Q: The target is Arabidopsis thaliana prefoldin subunit 5 (PFD5): MASSSSRGEMEKMGIDQLKALKEQADLEVNLLQDSLNNIRTATVRLDAAAAALNDLSLRPQGKKMLVPLTASLYVPGTLDEADKVLVDIGTGYFIEKTMDDGKDYCQRKINLLKSNFDQLFEVAAKKKSVADEAGMVLQAKVKQLTAATTS
The starting antibody Fv is: VH: EVQLVESGGGLVRPGRSLRLSCTVSGFTFGDYAMSWVRQAPGKGLEWISFIRSKAYGGTTEYAASVKGRFTISRDDSKNIAYLQMNSLKTEDTAVYYCARDEDYGIYWEGYFDLWGQGTTVTVSS VL: DIQMTQSPSSLSASVGDRVTITCRTSQGISSALAWYQQKPGKAPKLLIFDASELESGVPSRFSGSGSGTVFTLTISSLQPEDFAAYYCQQFNSYPLTFGQGTRLEIK
Where do they meet?

A: Mainly along PFD5's helices. Heavy-chain Ile106 and Tyr107 cover target Leu113, while heavy-chain Glu109 and light-chain Asp50 pair with target Arg108. Numbering is sequential along each chain. All structures and binding outcomes here are computed predictions, not measurements.

Q: What does the first round, light-chain p.Ala32Asp + p.Glu53Ser, do?

A: The modelled interaction gets weaker, so the starting design stays. Originally, the alanine rests against target Arg108 and the glutamate against target Ile95. The variant cannot be placed reliably, leaving the cause unclear.

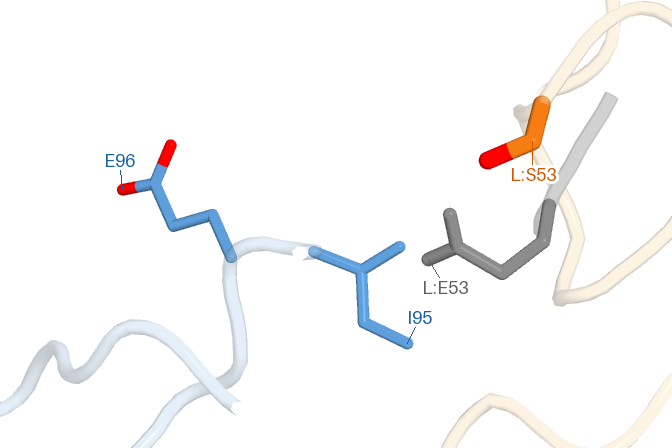
Light-chain p.Glu53Ser near target Ile95 and Glu96, with the old side chain gray, the new orange and target residues blue. In every panel, a dashed line is a polar contact in that particular model; the description keeps to bonds found in a majority of the models.

Q: And heavy-chain p.Thr59Ile?

A: It is predicted to improve binding and becomes the current lead. In CDR-H2, threonine only grazes target Val123, whereas isoleucine packs against it and Gln119, probably because a larger nonpolar side chain covers this helix better. Heavy-chain Tyr56 also gains a hydrogen bond to target Asn38.

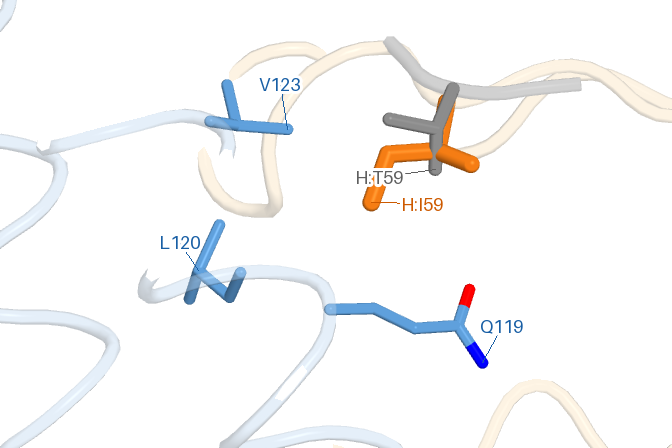
Heavy-chain p.Thr59Ile beside target Gln119, Leu120 and Val123.

Q: Light-chain p.Leu96Tyr?

A: Predicted binding is essentially unchanged, and the substitution is dropped. Neither side chain at this CDR-L3 position touches PFD5 consistently.

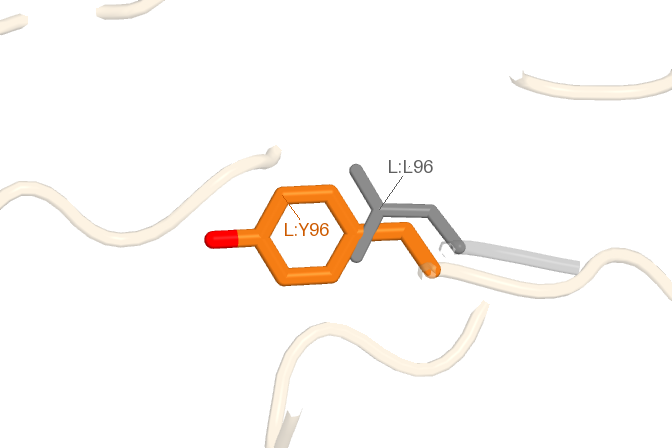
Light-chain p.Leu96Tyr, with no target residue close enough to draw.

Q: What about heavy-chain p.Ile59Thr + p.Glu61Tyr with light-chain p.Glu53Ser?

A: The modelled interaction gets much weaker, so the current lead stands. The framework tyrosine hydrogen-bonds to target Gln119 and the serine to target Lys97, but these apparently cannot replace the isoleucine's packing and the glutamate's contact with target Ile95.

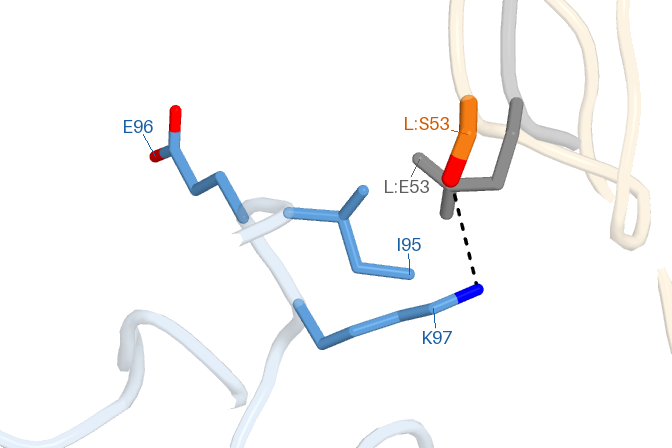
Light-chain p.Glu53Ser beside target Ile95, Glu96 and Lys97.

Q: Heavy-chain p.Ile59Thr + p.Tyr111Trp with light-chain p.Glu53Ser?

A: This probably impairs predicted binding and is not kept. Packing against target Val123 and Ile95 dwindles, and neither ring at heavy-chain position 111 makes a lasting target contact.

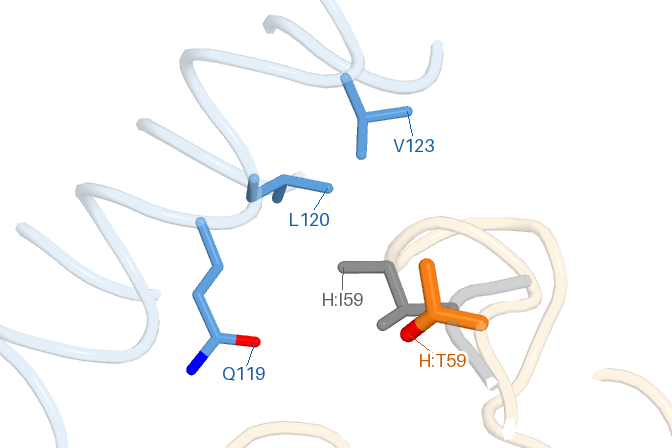
Heavy-chain p.Ile59Thr beside target Gln119, Leu120 and Val123.

Q: And heavy-chain p.Ile59Thr + p.Tyr104Phe with light-chain p.Glu53Ser?

A: The set is predicted to impair binding greatly and is discarded. Phenylalanine settles against target Thr91, which tyrosine only brushes, but contacts with target Gln119, Val123 and Ile95 fade. The two substitutions shared by these three rounds are the likely cause, though their effects are not separated.

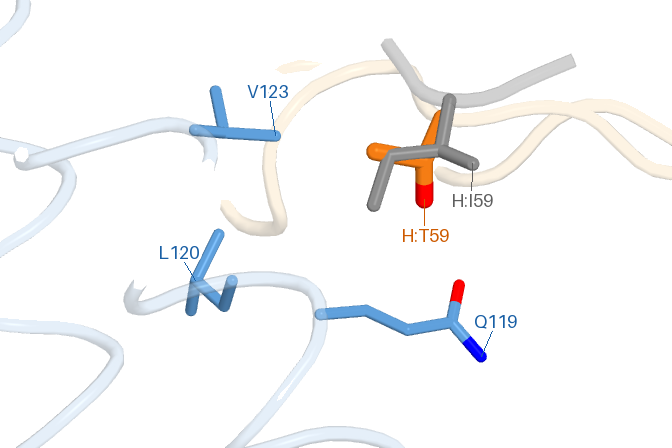
Heavy-chain p.Ile59Thr near target Gln119, Leu120 and Val123.

Q: How does heavy-chain p.Tyr104Glu with light-chain p.Asp50Glu fare?

A: The modelled interaction gets stronger, and both join the current lead. In CDR-L2, aspartate forms salt bridges with target Lys97 and Arg108. Glutamate keeps only the Arg108 bridge but adds packing against target Ile95 and Tyr105, plausibly through its extra methylene. The heavy-chain substitution gives up a faint touch on target Thr91. Neither can be credited alone.

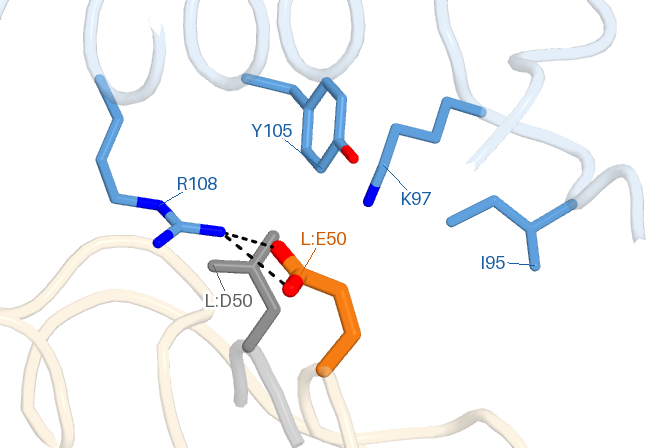
Light-chain p.Asp50Glu among target Ile95, Lys97, Tyr105 and Arg108.

Q: Heavy-chain p.Glu102Arg?

A: Predicted binding holds level, so it is left out. The CDR-H3 glutamate skims target Thr91, while arginine lies against target Tyr93. Heavy-chain Ile106 loses target Ala42, perhaps offsetting that gain.

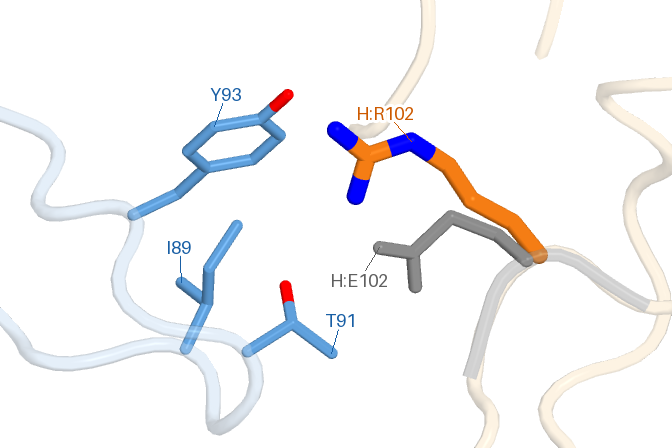
Heavy-chain p.Glu102Arg near target Ile89, Thr91 and Tyr93.

Q: Heavy-chain p.Ala33Thr + p.Glu102Arg with light-chain p.Glu53Ile?

A: The modelled interaction hardly changes, and the current lead stays. Isoleucine extends the glutamate's contact with target Ile95 to Ile89 and Tyr93, a nonpolar patch, while the heavy-chain substitutions add no direct packing. Hydrogen bonds to target Asn38 and Asn116 disappear elsewhere, possibly cancelling any benefit.

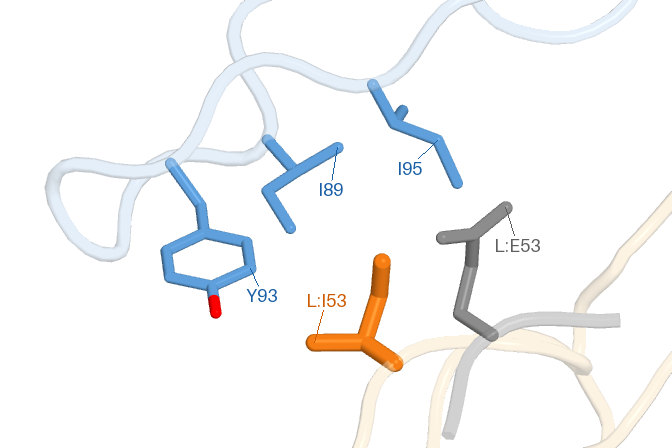
Light-chain p.Glu53Ile beside target Ile89, Tyr93 and Ile95.

Q: What of heavy-chain p.Ala33Thr + p.Phe50Tyr with light-chain p.Glu53Ile + p.Asn92Leu?

A: Binding is predicted to stay similar, so none is adopted. Isoleucine again reaches target Ile89, and leucine lies along target Arg108, which asparagine scarcely meets. Tyrosine just reaches target Gln119, and threonine makes no stable contact. Contacts with target Asn38 and Ala42 are lost.

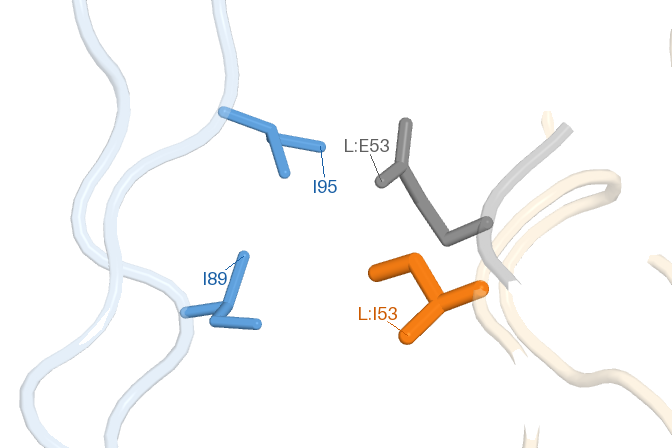
Light-chain p.Glu53Ile beside target Ile89 and Ile95.

Q: Heavy-chain p.Asp103Gly with light-chain p.Glu53Ile + p.Asn92Leu + p.Leu96Tyr?

A: This round also leaves predicted binding, and the current lead, as they are. Isoleucine and leucine repeat their added packing, while hydrogen bonds to target Asn38 and Asn116 go. The other two positions hold no target contact before or after.

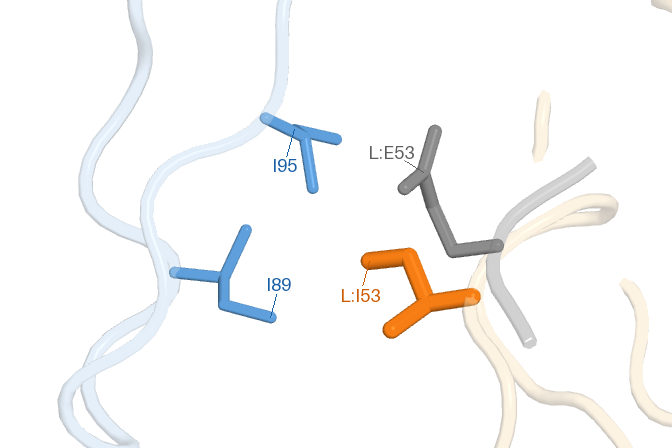
Light-chain p.Glu53Ile near target Ile89 and Ile95.

Q: Heavy-chain p.Glu104Pro + p.Gly105Asp with light-chain p.Asn92Leu?

A: The modelled interaction is about as strong, and nothing carries forward. Neither CDR-H3 position engages PFD5 steadily in either form. Leucine again meets target Arg108, but heavy-chain Tyr107 loses target Leu46.

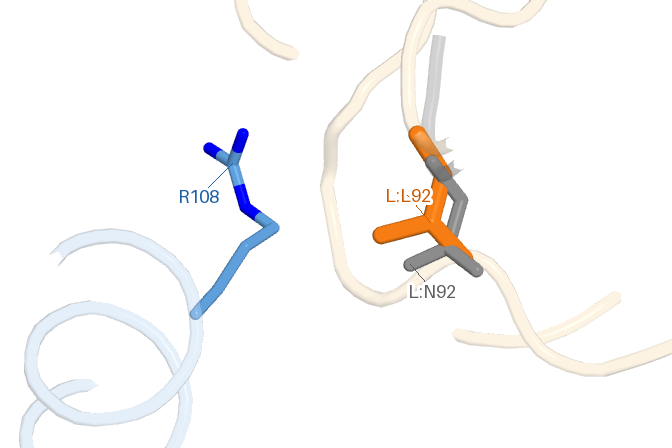
Light-chain p.Asn92Leu beside target Arg108.

Q: And heavy-chain p.Ala33Thr + p.Gly58Tyr + p.Glu102Arg with light-chain p.Leu96Tyr?

A: Together they are predicted to improve binding slightly, and all enter the current lead. Arginine trades a glancing contact with target Thr91 for one with Tyr93, and the others make no consistent contact. Heavy-chain Lys54 picks up target Leu31, but hydrogen bonds are lost elsewhere, so the contacts do not clearly explain the gain.

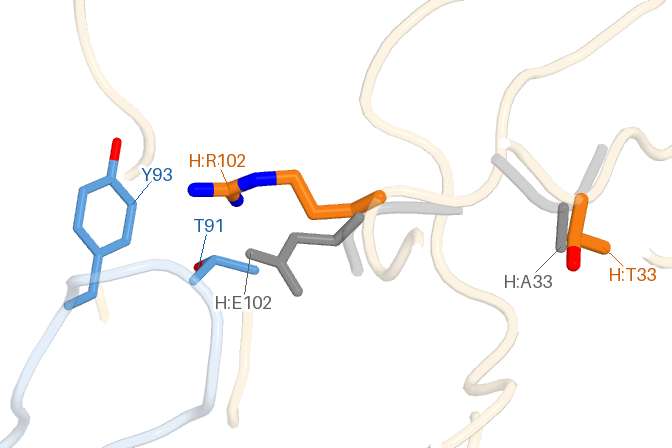
Heavy-chain p.Ala33Thr + p.Glu102Arg with target Thr91 and Tyr93.

Q: Heavy-chain p.Ile59Ser + p.Ile106Trp with light-chain p.Phe49Trp?

A: The modelled interaction gets weaker, and the set is dropped. Serine gives up target Gln119, Leu120 and Val123. Heavy-chain Trp106 keeps the backbone hydrogen bond to target Asn116 but exchanges target Ala42 and Leu113 for Ser35, suggesting it is too bulky to sit as isoleucine does. Light-chain Trp49 retains target Ile89 but loses Tyr93. Any of these could contribute.

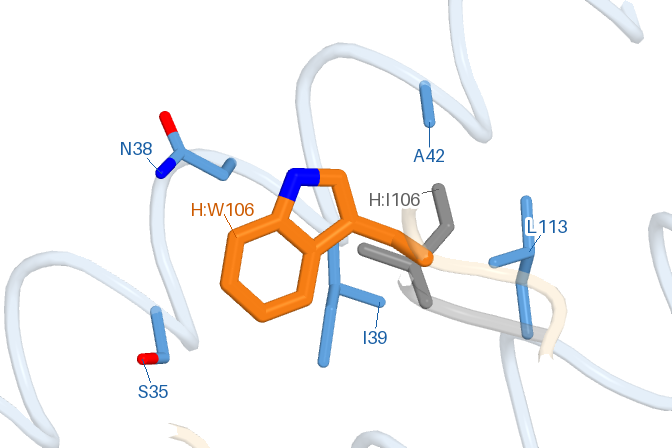
Heavy-chain p.Ile106Trp among target Ser35, Asn38, Ile39, Ala42 and Leu113.

Q: Which design comes out best?

A: The one carrying heavy-chain p.Ala33Thr + p.Gly58Tyr + p.Thr59Ile + p.Glu102Arg + p.Tyr104Glu and light-chain p.Asp50Glu + p.Leu96Tyr. Its modelled interaction is far stronger than the starting design's, with moderate confidence in the interface. Its sequence is: VH: EVQLVESGGGLVRPGRSLRLSCTVSGFTFGDYTMSWVRQAPGKGLEWISFIRSKAYGYITEYAASVKGRFTISRDDSKNIAYLQMNSLKTEDTAVYYCARDRDEGIYWEGYFDLWGQGTTVTVSS VL: DIQMTQSPSSLSASVGDRVTITCRTSQGISSALAWYQQKPGKAPKLLIFEASELESGVPSRFSGSGSGTVFTLTISSLQPEDFAAYYCQQFNSYPYTFGQGTRLEIK

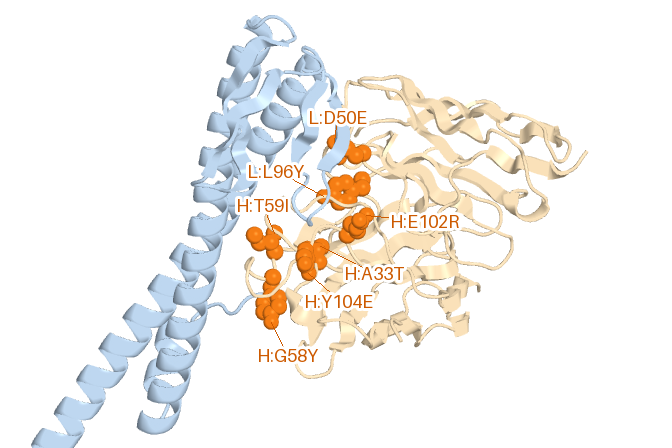
The final complex, with PFD5 pale blue, the antibody pale orange and substituted side chains as orange spheres.

Q: So what does PFD5 want from a binder?

A: The predictions favor nonpolar packing on its helices, flanked by acidic side chains. The clearest evidence supports heavy-chain Ile59 against target Gln119, Leu120 and Val123. Heavy-chain Tyr56, Ile106, Tyr107 and Trp108 cover the surface around target Ile39, Leu113 and Asn116. Heavy-chain Glu109 and light-chain Glu50 pair with target Arg108, the former also with Lys109.

The predictions disfavor combinations that put a small polar residue at heavy-chain 59 or serine at light-chain 53. Tryptophans at heavy-chain 106 and light-chain 49, and aspartate at light-chain 32, are also suspect, though none is tested alone. Extra contacts around target Ile89 and Tyr93 bring no clear predicted gain when helix contacts are lost alongside them.